The target is a nucleotidyltransferase family protein from Enorma, possibly a single domain of it. Its binding site spans a set of strands, a helix and the neighbouring loops, mixing hydrophobic side chains with arginines and exposed backbone.

Target sequence: MPVLQAAIDTASATLAKPVETRGEAIRALRRVAPLLPIVSAALCGSFAREEQTPESDIDLMVRFVPGSRLSDVEDVREVLEREAGREVDIITSLAGRPSSFVRSVLRGAVRIYG

The starting design was a 63-residue minibinder with two helices: QNFSLAVIEDRLALLEGDLDAVETEYRENVGSMSAENREFLESMRKLLKGQIEYTRAEKRAAQ

Computed backbone of the complex, before any changes:
């Protein structure tokens, strides 16, 4: 996918230092989000609530363009991880999840893109 | 057509579940959430409703 390849090339120009703050995470992710095959993205979890630790993964709720495949999800995750210098967990649906999980994802969530 | 309809119906079920989750969180916590989070939840509800209506149209066209 040419758009995804351009995003990969952008992210790989320099290995990123791990983001440490919500602001750093938002800035890093916004840099590449417009180049990805996604409709929207939101920062959630500990980074969104500013409760992150040095060990925290970044949680993102992402809606993909119609027709996206599992390999596209994995490629998008890789681009986001390289840009942020941290592991990224992608959440694509809240359906059927326990209310405590849904609350933890939605509370404090901040729009990145879309 | 049946495989296309099944895919569309699966997508619709996921979207409707997501909307229910967002509406429930909004309804249960509107008095305590930040302005920024409220605006996000409201925009998410709007986005999901639009995607559901689009998917319902796809379902009608596939039948």
């Amino acid at each position: 996918m040419p758009v995804l390849q351009a995003a990969i090339d952008t992210a790989s120009a320099t290995l990123a230092k791990p983001v440490e703050t919500r602001g750093e995470a938002i800035r890093a992710l916004r840099r590449v989000a417009p180049l990805l095959p996604i409709v929207s993205a939101a920062l959630c979890g500990s980074f969104a609530r500013e409760e992150q630790t040095p060990e925290s993964d970044i949680d993102l709720m992402v809606r993909f363009v119609p027709g996206s495949r599992l390999s596209d999800v994995e490629d998008v995750r890789e681009v986001l991880e390289r840009e942020a210098g941290r592991e990224v967990d992608i959440i694509t649906s809240l359906a059927g999840r326990p209310s405590s999980f849904v609350r933890s994802v939605l509370r404090g969530a901040v729009r990145i893109y879309g | 057509q049946n495989f296309s309809l099944a895919v569309i119906e699966d997508r619709l079920a996921l979207l409707e579940g997501d909307l229910d989750a967002v509406e429930t969180e909004y309804r249960e916590n509107v008095g305590s959430m930040s302005a920024e989070n409220r605006e996000f939840l409201e925009s998410m509800r709007k986005l999901l409703k639009g995607q559901i209506e689009y998917t319902r149209a796809e379902k009608r066209a596939a039948q």

All structures and outcomes here were computed, with nothing measured in an assay. Each variant was built on the best design so far, the baseline, and compared with it. Mutations always refer to the binder.

## Variant 1: D18->L/N37->S

With D18->L/N37->S, predicted affinity fell sharply. D18, on the first helix, had formed a salt bridge with the target's R63 and hydrogen bonds to S93 and the backbone of L94 and A95. Leucine can do neither. N37, on the second helix, had bonded to the target's backbone at L106 and G108, which serine may be too short to reach. The variant had no reliable placement.

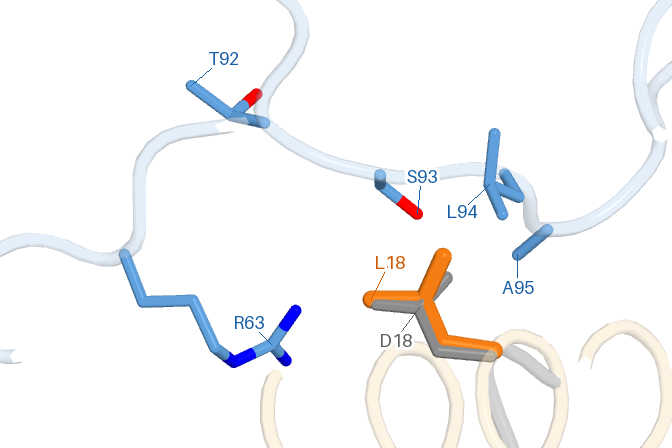
D18->L overlaid on the baseline pose near target R63 and T92 to A95, with the old side chain gray, the new one orange and target residues blue. These views use one predicted model apiece and draw its polar contacts as dashes; some don't hold up in repeat predictions, and the text doesn't count them.

## Variant 2: D18->Y/M44->V

Introducing D18->Y/M44->V produced a large loss in predicted binding, and the pose became uncertain. Tyrosine put a bulky, neutral ring where a small carboxylate had fitted. On the second helix, valine shortened the side chain that had rested against the target's M61. Either could have been responsible.

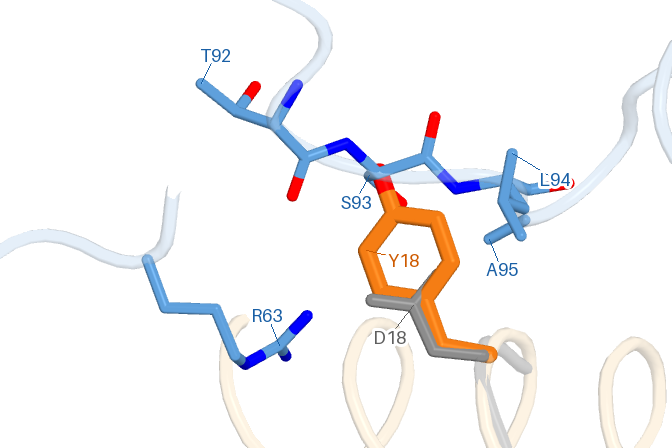
D18->Y overlaid on the baseline pose, beside target R63 and T92 to A95.

## Variant 3: N29->D/L41->F

N29->D/L41->F was predicted to bind on par with the baseline. N29 had only grazed the target's R107, whereas aspartate formed a salt bridge with it. F41 leaned on target L106 as leucine had. Elsewhere, binder E25 paired with target R103, but A21, V22 and N37 lost packing, perhaps cancelling the gains.

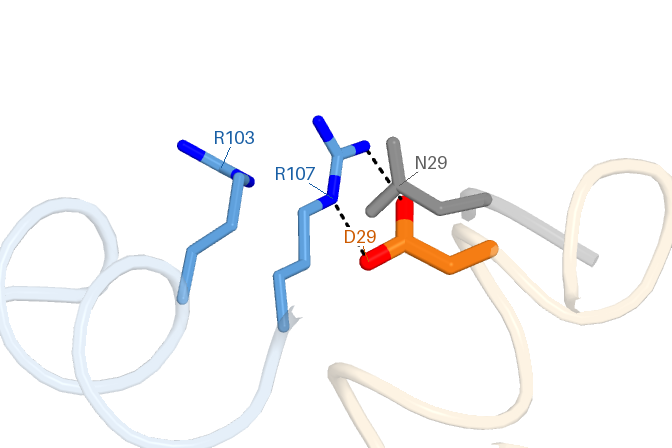
N29->D with target R103 and R107.

## Variant 4: L14->I/D18->A

For L14->I/D18->A, the computed verdict was weaker binding, with no dependable pose. L14 had just brushed the target's S93 and A95, and isoleucine is a conservative replacement. The likelier cause was alanine, which removed D18's charge and side-chain hydrogen bonds.

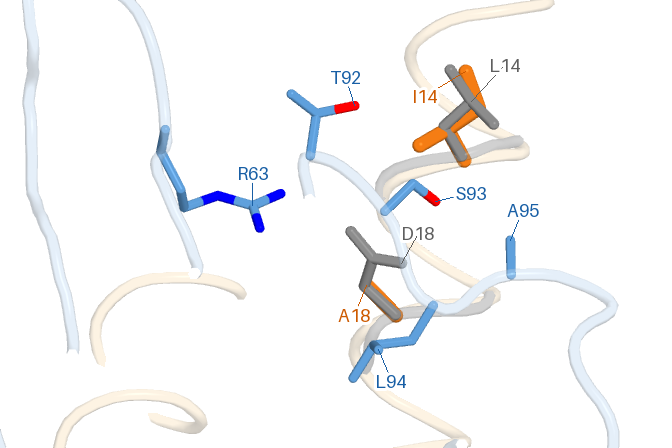
L14->I/D18->A overlaid on the baseline pose, near target R63 and T92 to A95.

## Variant 5: L14->T/A21->V

L14->T/A21->V left predicted binding about where it was. T14 stayed at the fringe of the interface. A21, on the first helix, had packed against the target's L94, and valine reached V102 as well. Other contacts came and went, with binder N37 losing its hold on target G108. This hydrophobic patch apparently had room for a larger residue.

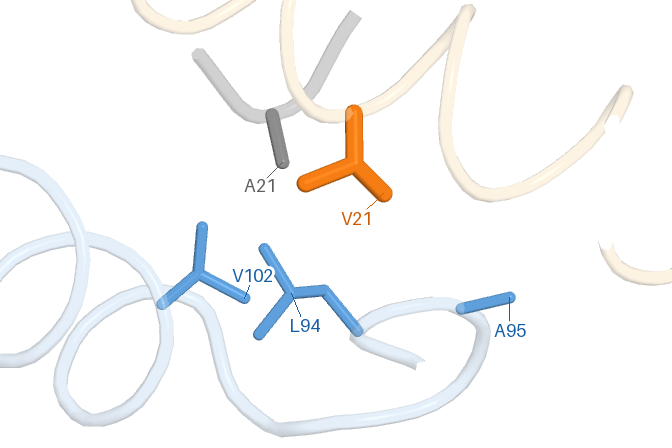
A21->V with target L94, A95 and V102.

## Variant 6: V22->L/F40->R

Where V22->L/F40->R was made, modelled affinity dropped steeply and the binder could not be placed with confidence. V22 had touched the target's L106, and leucine kept that position hydrophobic. F40, on the second helix, had covered target A42, M61 and A109. Putting a charge on that nonpolar patch, close to target R111, probably did more harm.

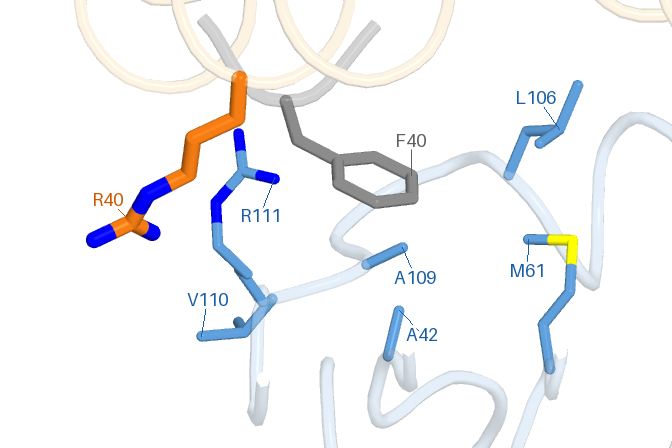
F40->R overlaid on the baseline pose, among target A42, M61, L106, A109 and R111.

## Variant 7: G17->Y/D18->V

G17->Y/D18->V brought a large loss in expected binding and left the pose unresolved. G17 had lain just within reach of the target's A95, so tyrosine may have crowded that loop. Valine, meanwhile, offered nothing to the polar groups that D18 had engaged.

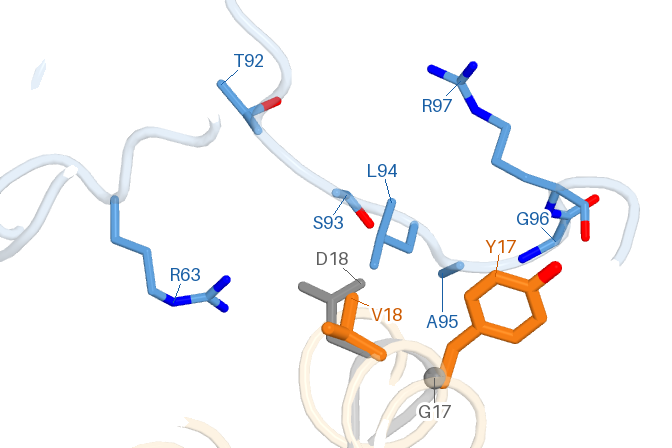
G17->Y/D18->V overlaid on the baseline pose, beside target R63 and T92 to R97.

## Variant 8: A21->M/N29->E

With A21->M/N29->E, the binder was predicted to hold about as tightly as before. Methionine extended position 21's packing from the target's L94 to V102, and E29 formed a salt bridge with target R107. Binder N37 again let go of target G108. As in variants 3 and 5, new contacts did not add up to a gain.

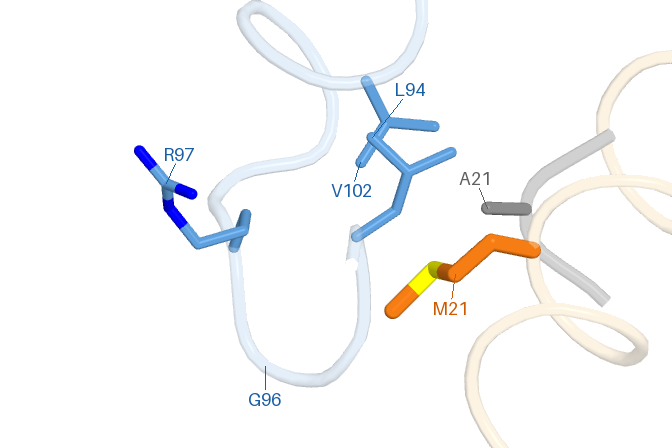
A21->M with target L94, G96, R97 and V102.

## Variant 9: A13->S/N37->Q

The computed verdict on A13->S/N37->Q was improved binding. Position 13 had no steady contact before or after. The longer Q37 gave up asparagine's backbone hydrogen bonds and only skimmed the target's R107 and G108. Elsewhere, binder D18 packed against target R63, E25 paired with R103 and M44 reached L106. The binder may have settled differently, but the mutated residues' own contacts did not explain the gain. Both mutations were carried into the new baseline.

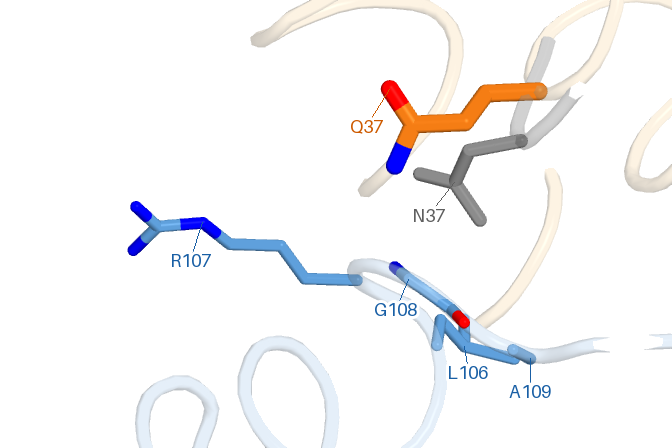
N37->Q with target L106 to A109.

## Variant 10: F40->I/S43->K

F40->I/S43->K greatly weakened predicted binding, leaving no trustworthy pose. Isoleucine is hydrophobic but lacks the broad ring that had covered the target's A42, M61, A109 and R111. S43 had hydrogen-bonded to that same arginine, which lysine would tend to repel. Lost packing and repulsion were both plausible causes.

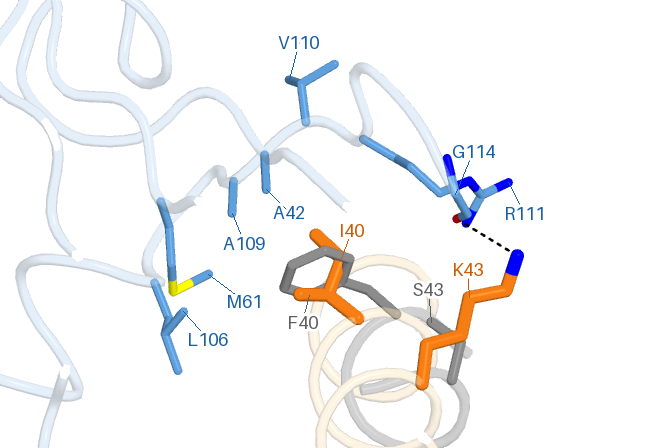
F40->I/S43->K with target A42, M61, L106, A109 and R111.

## Variant 11: D18->L/L48->W

With D18->L/L48->W, predicted affinity plunged and the placement was unreliable. Leucine again removed D18's bonds to the target's R63 and the S93 to A95 loop. L48, on the second helix, had made only glancing contact with R63, and tryptophan may have added crowding there.

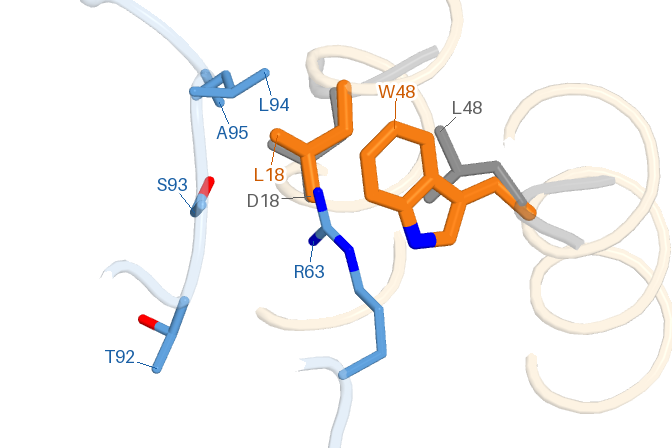
D18->L/L48->W overlaid on the baseline pose, near target R63 and T92 to A95.

## Variant 12: Q1->I/L48->F

Introducing Q1->I/L48->F produced a loss in modelled binding. The binder's first residue had no steady contact in either form. F48 packed against the target's R63 more fully than leucine had, but binder D18 lost its packing on that arginine and M44 lost target L106. The ring may have disturbed a better arrangement.

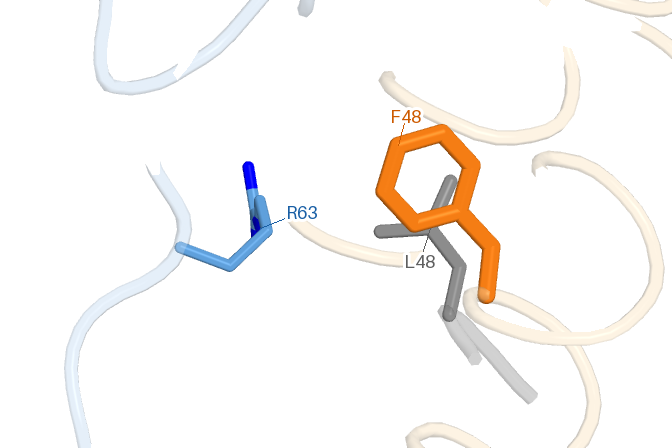
L48->F with target R63.

## Variant 13: D18->N/E25->R

D18->N/E25->R was predicted to bind far more loosely, and no firm pose emerged. Asparagine keeps aspartate's shape but cannot form its salt bridge with the target's R63. E25, on the first helix, had packed against target R103 and L106 and paired with R103's charge, which arginine would oppose. Both mutations took an acid away from a target arginine.

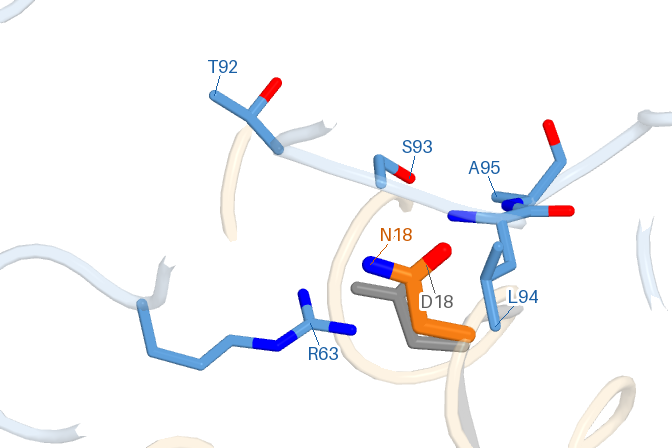
D18->N overlaid on the baseline pose, beside target R63 and T92 to A95.

## Variant 14: R11->S/Q51->D

For R11->S/Q51->D, the computed verdict was much weaker binding, without a settled pose. R11 had hydrogen-bonded to the backbone of the target's S68, probably beyond serine's reach. Q51 had lightly touched target V39, R63 and F64. An acid near R63 looks attractive, but a short aspartate may have been poorly placed to pair with it.

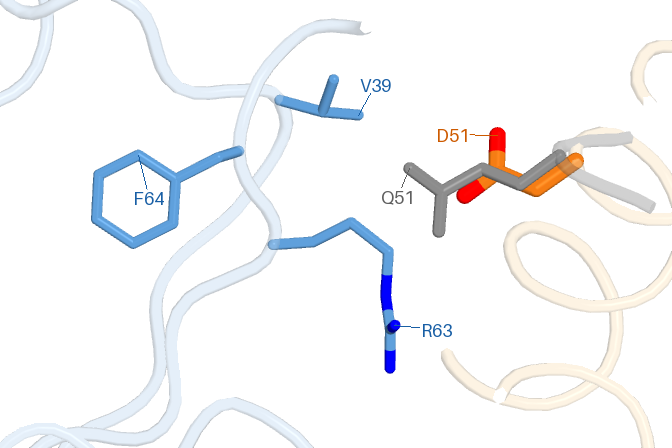
Q51->D with target V39, R63 and F64.

## Variant 15: R11->G/D18->E

R11->G/D18->E severely weakened predicted binding and left the pose in doubt. Glutamate kept the charge, but its extra carbon could have misaligned the bonds to the target's R63 and the S93 to A95 loop. Glycine removed R11's bond to target S68 and tends to destabilize helices, so the loss could not be assigned to length alone.

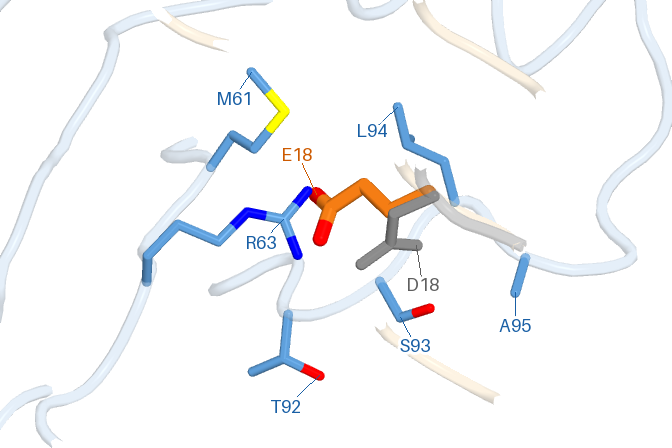
D18->E overlaid on the baseline pose, near target M61, R63 and T92 to A95.

## Variant 16: E25->Y/Y54->F

Where E25->Y/Y54->F was made, predicted affinity climbed sharply. Y25 gave up glutamate's salt bridge but still packed against the target's R103 and L106. An aromatic ring can lie against both arginine and leucine, which may have suited this spot better than a charge. F54 lost tyrosine's contact with target P66, while binder L48 gained packing on R63. Neither mutation was tested alone, and both were carried into the new baseline.

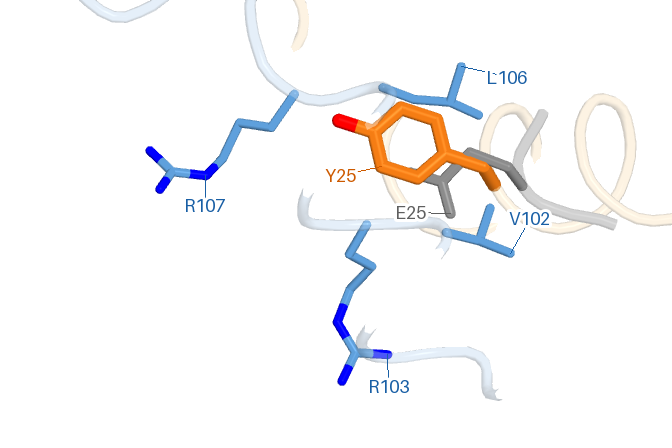
E25->Y with target V102, R103, L106 and R107.

## Variant 17: L14->V/Y25->R

Introducing L14->V/Y25->R caused a large loss in predicted binding, with no convincing pose. L14 was marginal to the target's S93 and A95, and had tolerated threonine earlier. Arginine was the stronger suspect, since it replaced the ring on target R103 and L106 with a positive charge near R103 and R107.

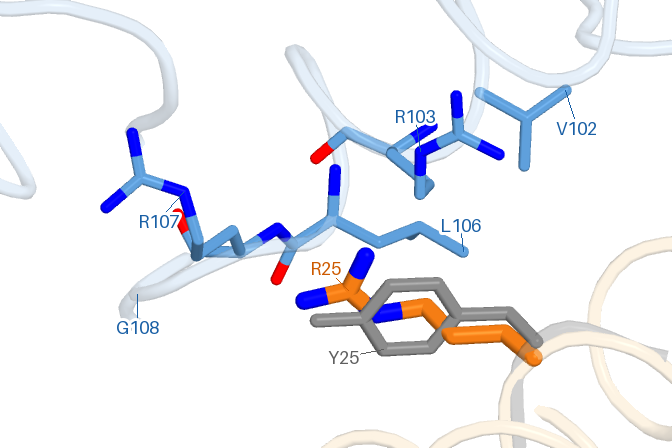
Y25->R overlaid on the baseline pose, beside target V102, R103 and L106 to G108.

## Variant 18: F3->T/V22->T

F3->T/V22->T was predicted to match the baseline. F3, near the binder's N-terminus, had packed against the target's P66 and G67, and threonine lost that contact. T22 brushed target L94 and L106 just as valine had, and binder M44 gained packing on L106. Neither original side chain appeared essential.

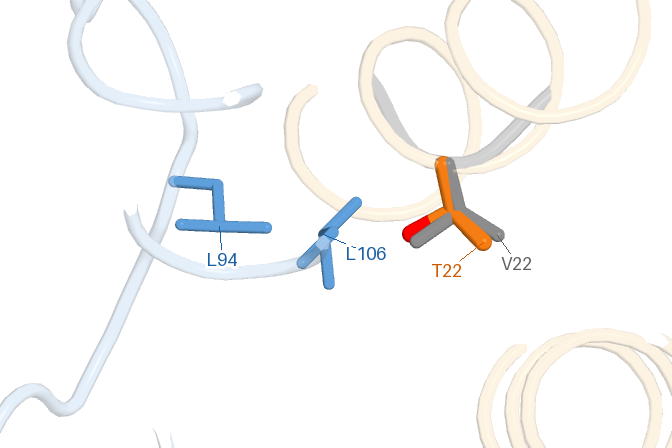
V22->T with target L94 and L106.

## Variant 19: G17->V/Y25->M

The computed verdict on G17->V/Y25->M was far weaker binding. V17 packed against the target's A95, which glycine had scarcely met, and M25 touched R107 as well as R103 and L106. Binder A21 lost target V102 and F40 lost R111, though other packing appeared. The contacts did not explain so large a drop. A flexible methionine may have been a poor substitute for the ring, or valine may have shifted the helix.

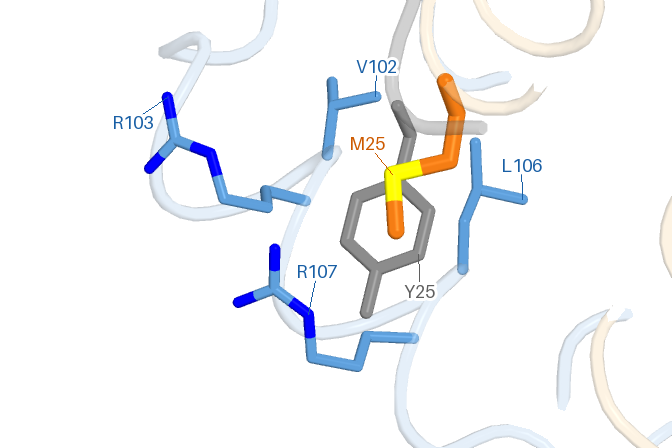
Y25->M with target V102, R103, L106 and R107.

## What the target wants

The best design was variant 16, carrying A13->S/E25->Y/N37->Q/Y54->F. It was predicted to bind far better than the start, with a confidently modelled interface.

Final sequence: QNFSLAVIEDRLSLLEGDLDAVETYYRENVGSMSAEQREFLESMRKLLKGQIEFTRAEKRAAQ

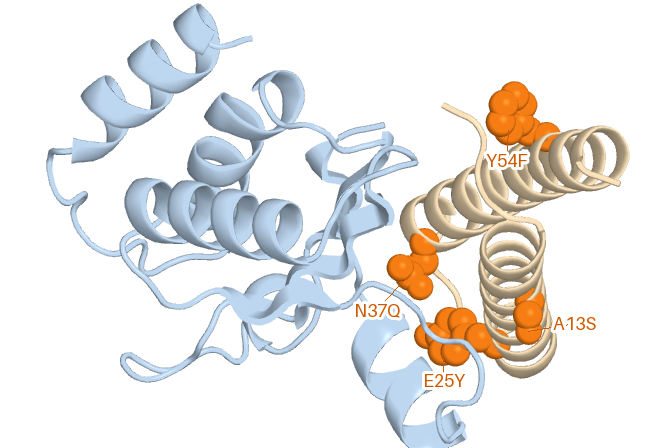
The final complex, with the target pale blue, the binder pale orange and side chains that differ from the start as orange spheres.

On the binder's first helix, the predictions favored aspartate at 18, pairing with the target's R63 and hydrogen-bonding to the S93 to A95 loop. Every variant that replaced it fared worse, though each carried a second mutation. They also favored tyrosine at 25, against target R103 and L106. At 21, alanine, valine and methionine all fitted against target L94.

On the second helix, they favored phenylalanine at 40, over target A42, A109 and R111. Glutamine at 37 bonded to the backbone of target L106 and A109 in the final model. The binder's hydrophobic L41, M44, L47 and L48 covered target L106, M61, V39 and R63, respectively.

With the caveat that mutations came in pairs, the predictions argued against positive charges at binder positions 25, 40 and 43, near the target's arginines. They also disfavored enlarging G17, shortening R11 or putting an aromatic ring at 48. Extra salt bridges from position 29 brought no net predicted gain, so a new contact alone was a poor guide to a better design.